The target is a ribonuclease inhibitor from Pseudomonadota: MTKTLTLEGARIRDIASFYAEVNRVFMAGENWTLGESLDAFEDMLHGGYGAIAGREPVRLVWKDLEASRSALGAEATAAQLRAKLQRPDLFDVARIGRQLDAVERGEGPTYFDTILHILAGHPNIELVAA

Our starting binder is a nanobody: QVQLVETGGGLVQPGGSLRLSCTASGFTFSLIFMNWVRQAPGKGLEWLSRIQSDASNTKYADSVKGRFTISRDNAKNTLYLQMNSLQPDDTAVYFCARENAYLGGGFDALASWGQGTQVTVSS

This is the structural model for those sequences.
Amino acid sequence: MTKTLTLEGARIRDIASFYAEVNRVFMAGENWTLGESLDAFEDMLHGGYGAIAGREPVRLVWKDLEASRSALGAEATAAQLRAKLQRPDLFDVARIGRQLDAVERGEGPTYFDTILHILAGHPNIELVAA
Amino acid sequence: QVQLVETGGGLVQPGGSLRLSCTASGFTFSLIFMNWVRQAPGKGLEWLSRIQSDASNTKYADSVKGRFTISRDNAKNTLYLQMNSLQPDDTAVYFCARENAYLGGGFDALASWGQGTQVTVSS
């Protein structure tokens, strides 16, 4: 009996709408909103709150996955990294600068690639492209 | 429990070839960028090559470009390094490594390493 969760990739047009969809799907049972960060996303996948309990098997269906890959691709990633470079009080700008350079050279990882890298660390979650 | 197991090392004469394999378990291999690194005796780690999760993009250090080829078989959870035109300064322990998640540590950081396989190039 495997829990199925579905991300509607057509709703994901940028980083902000990715987190809107994550909140809609994973956080519906909570009285608070997941922060818009990859750290928060990974923390949620550990199963201490939200739609996943512990390490239960989950089938995560990502509809229109390729549209999401494009929406969270190099352009969106570079824009986010540039925004972080404006906050040296919060971010290691040398490291962010190297990440930006790699993304601009087409060497990734993009924001989408990073989401997949996070999911890869949670093998109880089976990603299904639809 | 992430496991990465390198095989295929050995003794080879200069100019020779070897193919290294790295078998992965404990994570979803097909979603991860993978890397080869090496450590020569008494030296630090040297990054050699990287392959994206779907094998659509590869990158090589200048020291091995044109001689080494990275590839992967996602159905077998296996990463490969074909090494041609080996020279004595390629002598090292070779490791495969999965790429760190993008969580403030940056994509340059490698998360998990195998035990390594020894490659010795000697006449």

The site is mostly helical, with an adjoining loop. In the binder's CDR1, Thr28, Leu31, Ile32 and Phe33 lie along the target helix bearing His117 and Ala120. In CDR2, Arg50 and Lys59 meet the target's loop residue Glu107, and in CDR3, Tyr102 touches target Leu38. Numbering is sequential along each chain and follows no antibody scheme.

Every structure and binding effect here is computed, not measured. Each variant is built on the incumbent, the best design so far, and compared with it.

## Variant 1: R50N+F107M

Binder Arg50 hydrogen-bonds to the backbone of target Glu107, while binder Phe107 has no steady partner. R50N+F107M is likely a major setback, and we keep the starting design. No reliable bound structure emerges. Asparagine may be too short to reach that backbone, but we cannot separate the two substitutions.

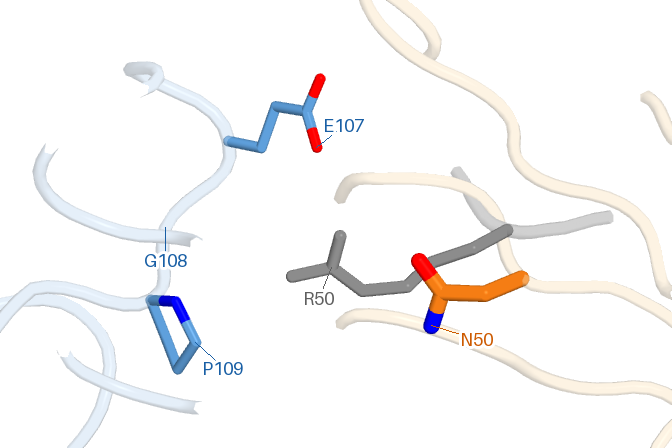
R50N near target Glu107, Gly108 and Pro109, with the old side chain gray, the new one orange and target residues blue. Dashes in these pictures mark polar contacts in a single prediction; some don't hold up in repeat predictions, and the text doesn't count them.

## Variant 2: F33Y

Binder Phe33 rests against target Pro109, Asp113 and His117, and tyrosine adds just a hydroxyl. Predicted binding under F33Y is severely impaired. The binder cannot be placed with confidence, but perhaps this spot poorly accommodates a polar group.

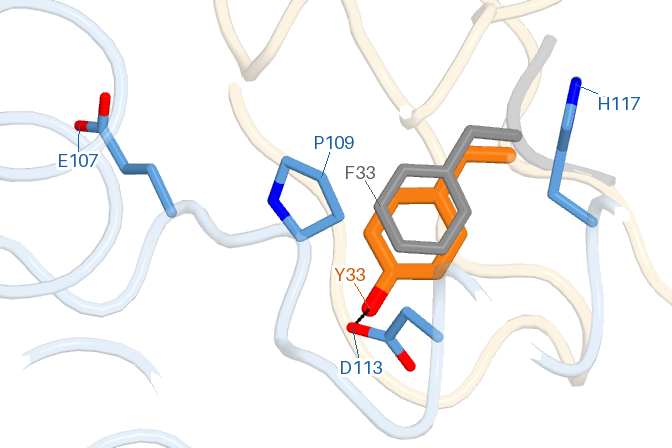
F33Y beside target Glu107, Pro109, Asp113 and His117.

## Variant 3: Y102T+L103Y

In CDR3, Tyr102 touches target Leu38, and Leu103 makes no lasting contact. When Y102T+L103Y is applied, contact with the target should weaken sharply. We have no dependable pose to inspect. Possibly an aromatic ring at 103 cannot replace the one removed from 102.

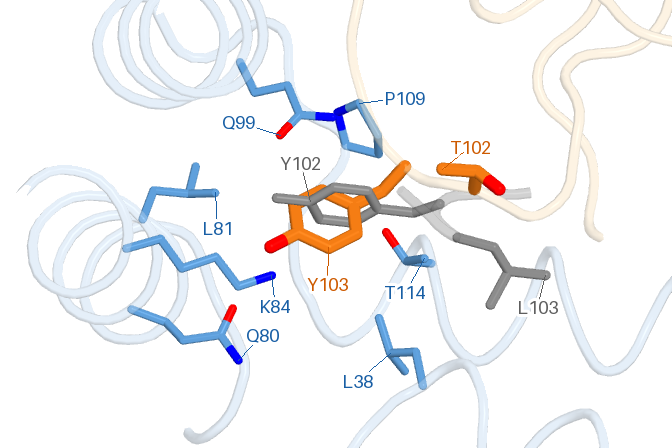
Y102T+L103Y laid onto the incumbent's pose, with target residues including Leu38, Lys84 and Gln99.

## Variant 4: F33K

Now lysine replaces the binder ring that covers target Pro109, Asp113 and His117. F33K is likely a large step backward. Pairing with Asp113 sounds plausible, yet no convincing complex appears, suggesting that a flexible, charged chain cannot stand in for a flat, nonpolar face.

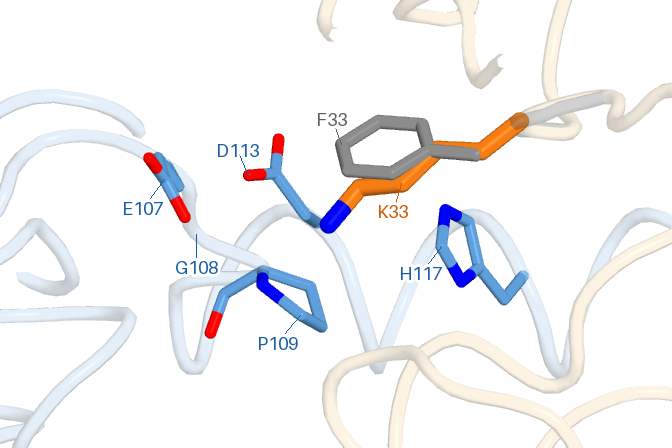
F33K overlaid on the incumbent's pose, near target Pro109, Asp113 and His117.

## Variant 5: Y102L+L103I

Binder Tyr102, the partner of target Leu38, becomes leucine, and its unengaged neighbor Leu103 becomes isoleucine. Under Y102L+L103I, modelled binding is badly impaired, and the pose is uncertain. Hydrophobicity alone may be insufficient at 102, though the altered branching at 103 could also disturb the loop.

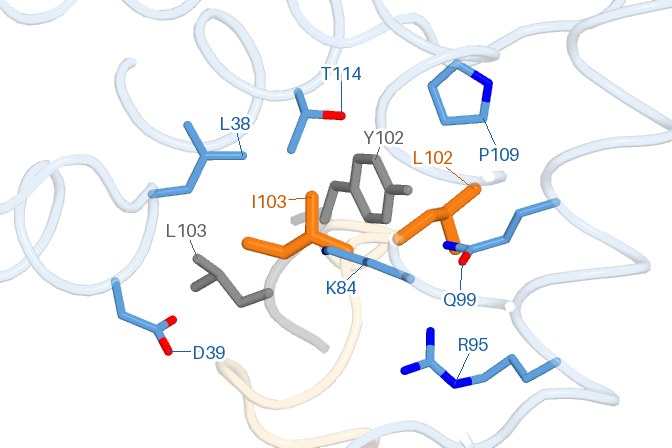
Y102L+L103I with target residues including Leu38, Arg95 and Gln99.

## Variant 6: F33N+Y102K

Here the binder gives up two rings: Phe33, against target Pro109, Asp113 and His117, and Tyr102, against target Leu38. With F33N+Y102K, contact is expected to weaken greatly. No trustworthy arrangement results. Lost aromatic packing is a reasonable explanation, at either position or both.

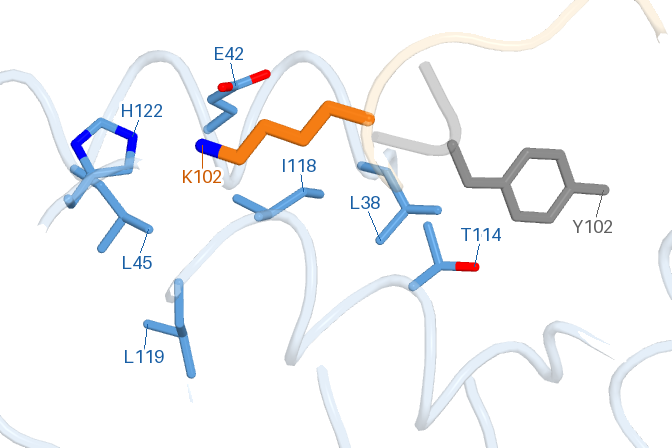
Y102K placed on the incumbent's pose, near target Leu38, Glu42 and Ile118.

## Variant 7: F33H

Histidine keeps a ring where binder Phe33 meets target Pro109, Asp113 and His117. F33H is likely a serious setback, with no settled binding mode. Every replacement so far is more polar than phenylalanine, which suggests that the ring's nonpolar character matters.

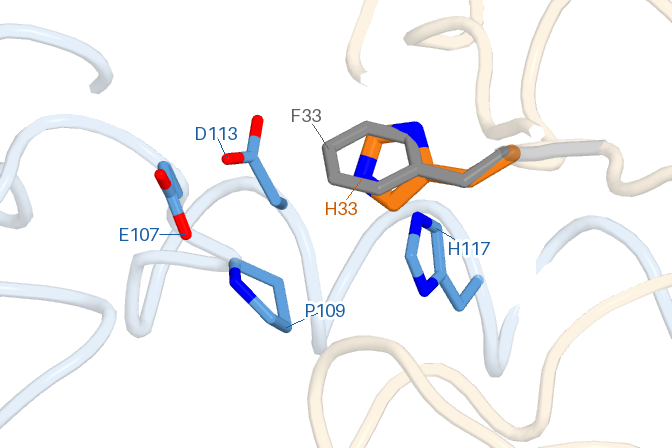
F33H superposed on the incumbent's pose, beside target Pro109, Asp113 and His117.

## Variant 8: R50Y

Binder Arg50, which hydrogen-bonds to the target backbone at Glu107, now changes alone. Computed binding under R50Y is heavily impaired. The new contacts are unclear, but tyrosine, like asparagine, lacks arginine's flexible reach and positive charge, and both probably suit this acidic spot.

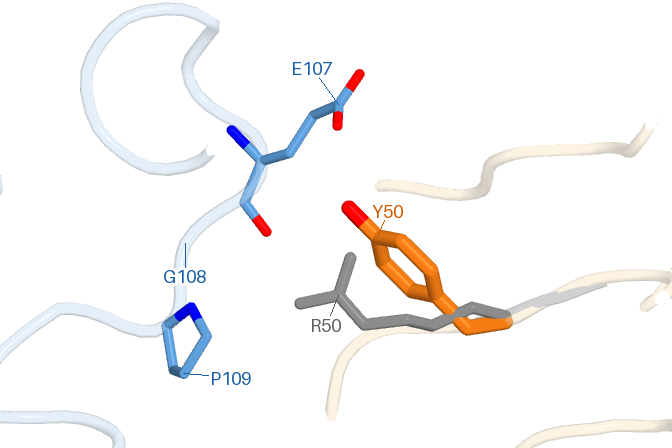
R50Y laid onto the incumbent's pose, near target Glu107, Gly108 and Pro109.

## Variant 9: L31V

Binder Leu31 nestles among target Leu116, Leu119, Ala120 and Leu127. When L31V is applied, contact should weaken dramatically, so the starting design remains the incumbent. There is no reliable pose, but the shorter, beta-branched valine probably fails to fill this hydrophobic patch.

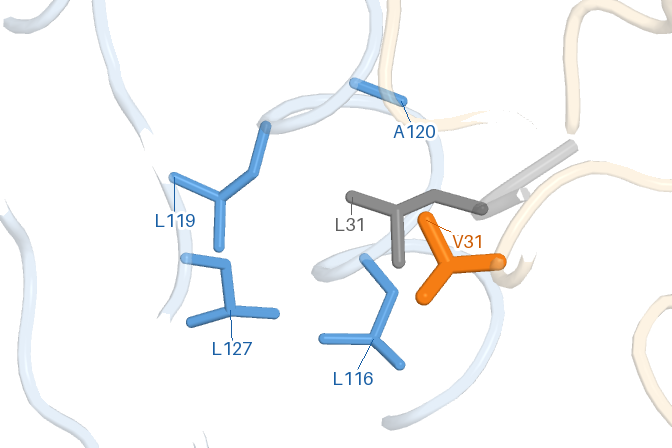
L31V among target Leu116, Leu119, Ala120 and Leu127.

## Variant 10: G105P

Gly105 sits in CDR3 without a steady target contact. G105P is likely an improvement, and it becomes the incumbent.

The proline rests on target Ala102. Nearby, binder Tyr102 gains a backbone hydrogen bond to target Gln99, and binder Leu103 settles against target Arg95. Proline restricts a backbone that glycine leaves flexible, so it may hold the loop in a shape that fits the site.

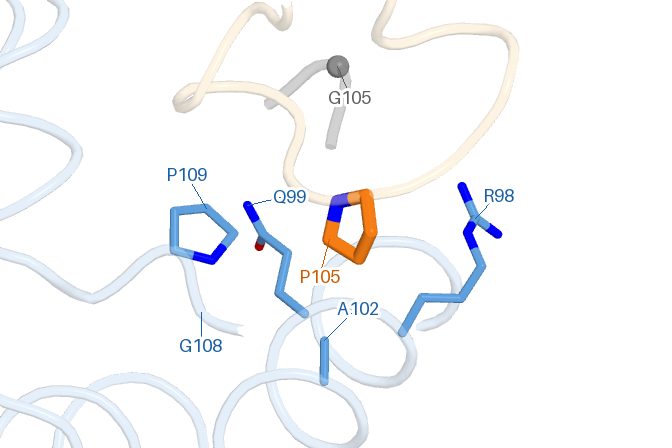
G105P near target Arg98, Gln99 and Ala102, with the previous binder laid onto the new pose.

## Variant 11: K59E

Binder Lys59 lies against target Glu107 and forms a salt bridge with it, but also sits near the like charge of target Arg105. Under K59E, predicted binding is severely impaired, and no clear pose survives. Repulsion from Glu107 presumably outweighs any attraction to Arg105.

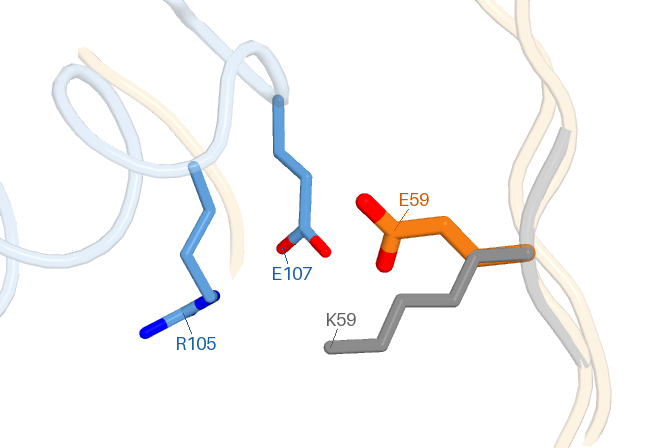
K59E overlaid on the incumbent's pose, with target Arg105 and Glu107.

## Variant 12: I32L+Y102Q

Binder Ile32 touches target His117 and Ala120. Binder Tyr102 now contacts target Leu38, Glu42 and Ile118, hydrogen-bonding to Glu42, to the Leu38 backbone and, through its own backbone, to Gln99.

With I32L+Y102Q, contact should weaken markedly, and the complex is poorly defined. Glutamine can hydrogen-bond but may not reproduce the ring's reach and packing. The reshaped side chain at 32 could contribute too.

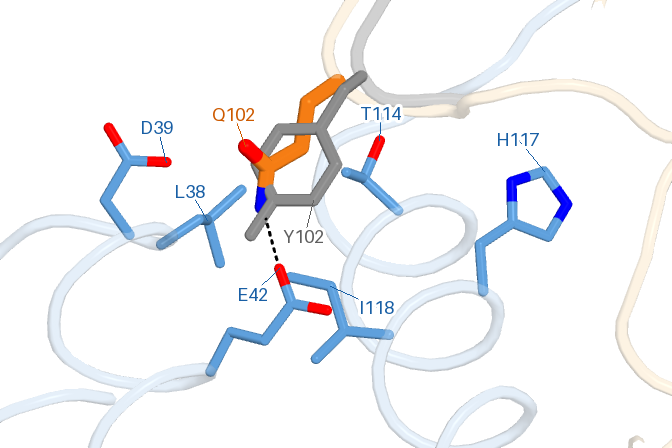
Y102Q near target Leu38, Glu42, His117 and Ile118.

## Variant 13: F33Y

We return to tyrosine at binder position 33, now with Pro105 present and Phe33 touching target Pro109 and Asp113. F33Y is likely a major setback again, without a credible pose. The altered CDR3 apparently makes the hydroxyl no more welcome.

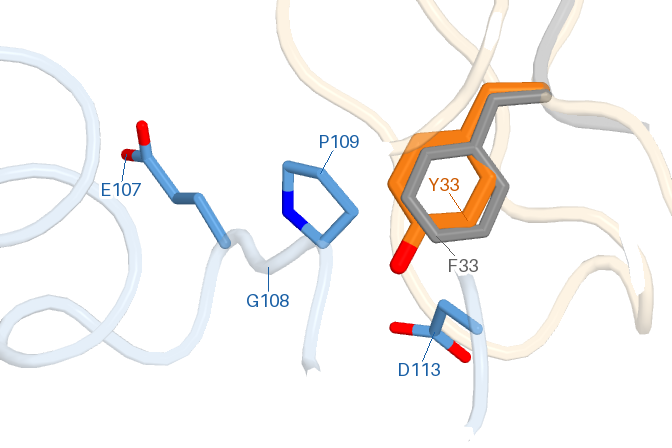
F33Y placed on the incumbent's pose, beside target Glu107, Gly108, Pro109 and Asp113.

## Variant 14: T28S+A101N

Binder Thr28 touches target Ala120 and shares a backbone-to-backbone hydrogen bond with it, while binder Ala101 leans on target His117. Modelled binding under T28S+A101N is impaired, so the incumbent stays.

Ser28 keeps both interactions. Asn101 still touches His117, and adds contact with target Ile118 and a hydrogen bond to target Glu42. These contacts do not explain the loss, though stripping water from the amide might cost more than its bond repays.

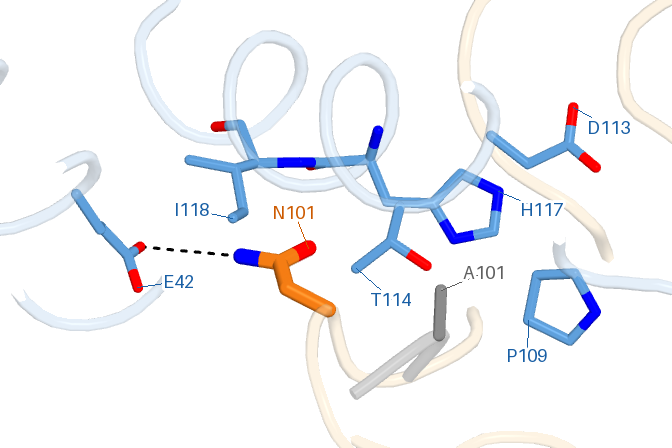
A101N with target residues including Glu42, His117 and Ile118.

## Variant 15: D108F

Asp108 in CDR3 forms salt bridges with target Arg95 and Arg98. When D108F is applied, overall binding should persist about unchanged, and we keep the incumbent.

Phe108 finds no steady partner, and binder Pro105 loses its contact with target Ala102. The bridges may contribute little on balance, as often happens when water competes for the charges.

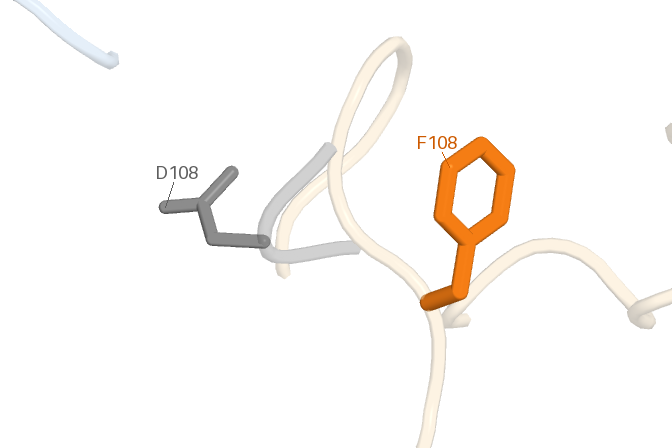
D108F with the incumbent laid onto the new pose and no target residue close enough to draw.

## Variant 16: S53T+F107L

Neither Ser53 in CDR2 nor Phe107 in CDR3 consistently touches the target. S53T+F107L is likely a large improvement, and both substitutions carry forward.

The new residues make no steady target contact either, so contacts cannot explain the gain. Better internal support for the loops is possible, but we cannot credit either substitution alone.

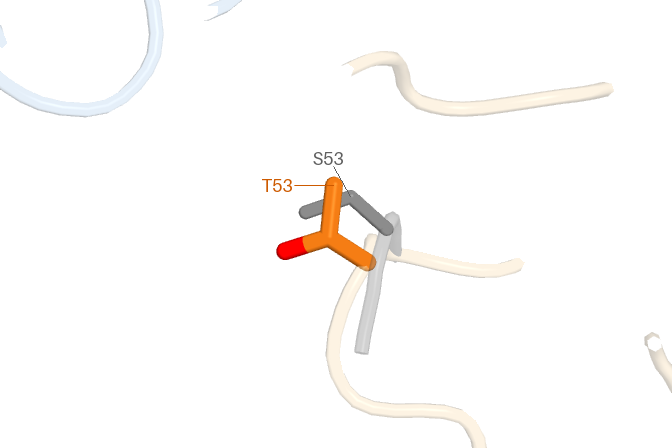
S53T, with no target residue near enough to show.

## Variant 17: A111D

Ala111, toward the end of CDR3, has no stable contact with the target. Predicted binding under A111D is improved, giving us a new incumbent.

Asp111 only grazes target His117, but binder Asn100 now lies against that histidine and hydrogen-bonds to it, and binder Ala101 reaches target Pro109. In exchange, binder Phe33, Ala101 and Tyr102 lose packing against target His117, Ile118 and Glu42, respectively. The benefit may therefore be indirect, through a resettling of CDR3.

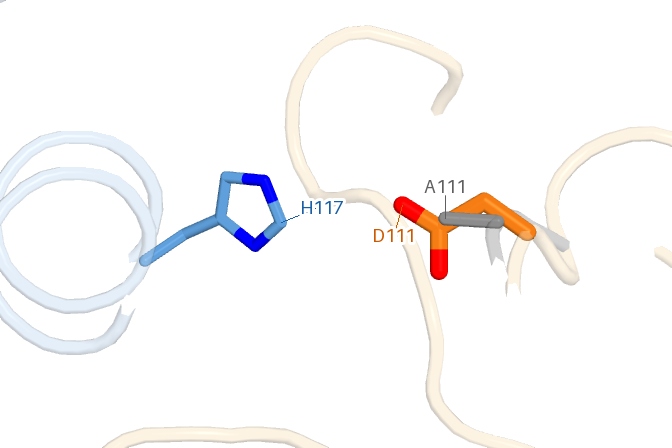
A111D beside target His117.

## What this target wants

The best design carries S53T+G105P+F107L+A111D, has a confidently modelled interface, and is predicted to bind far better than the start: QVQLVETGGGLVQPGGSLRLSCTASGFTFSLIFMNWVRQAPGKGLEWLSRIQTDASNTKYADSVKGRFTISRDNAKNTLYLQMNSLQPDDTAVYFCARENAYLGPGLDALDSWGQGTQVTVSS

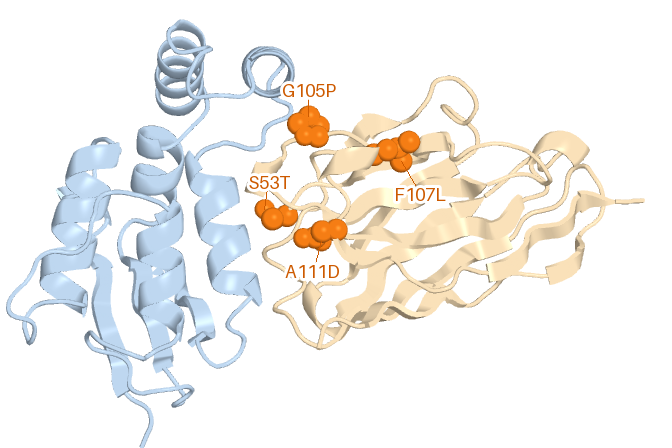
The final complex, with the target pale blue, the binder pale orange and side chains that differ from the start as orange spheres.

The predictions favor nonpolar side chains in CDR1: leucine at 31 for the target's leucine-rich patch, and phenylalanine at 33 against target Pro109 and Asp113. Binder Thr28 and Ile32 meet target Ala120, though neither is varied alone. In CDR2, they favor long, positive side chains, Arg50 and Lys59, facing target Glu107.

In CDR3, they favor proline at 105 and aspartate at 111, along with Leu107 paired with CDR2's Thr53, all perhaps acting through loop shape. Binder Asn100 and Ala101 cover target His117, and binder Leu103 engages target Arg95 and Gln99. Tyrosine appears best at 102, combining packing with hydrogen bonds, although it is only ever replaced alongside another residue. Binder position 108 tolerates losing its salt bridges.

Finally, the predictions argue against shortening binder residue 31, adding polarity at 33, removing the arginine at 50, reversing the charge at 59 and, less certainly, giving up the ring at 102.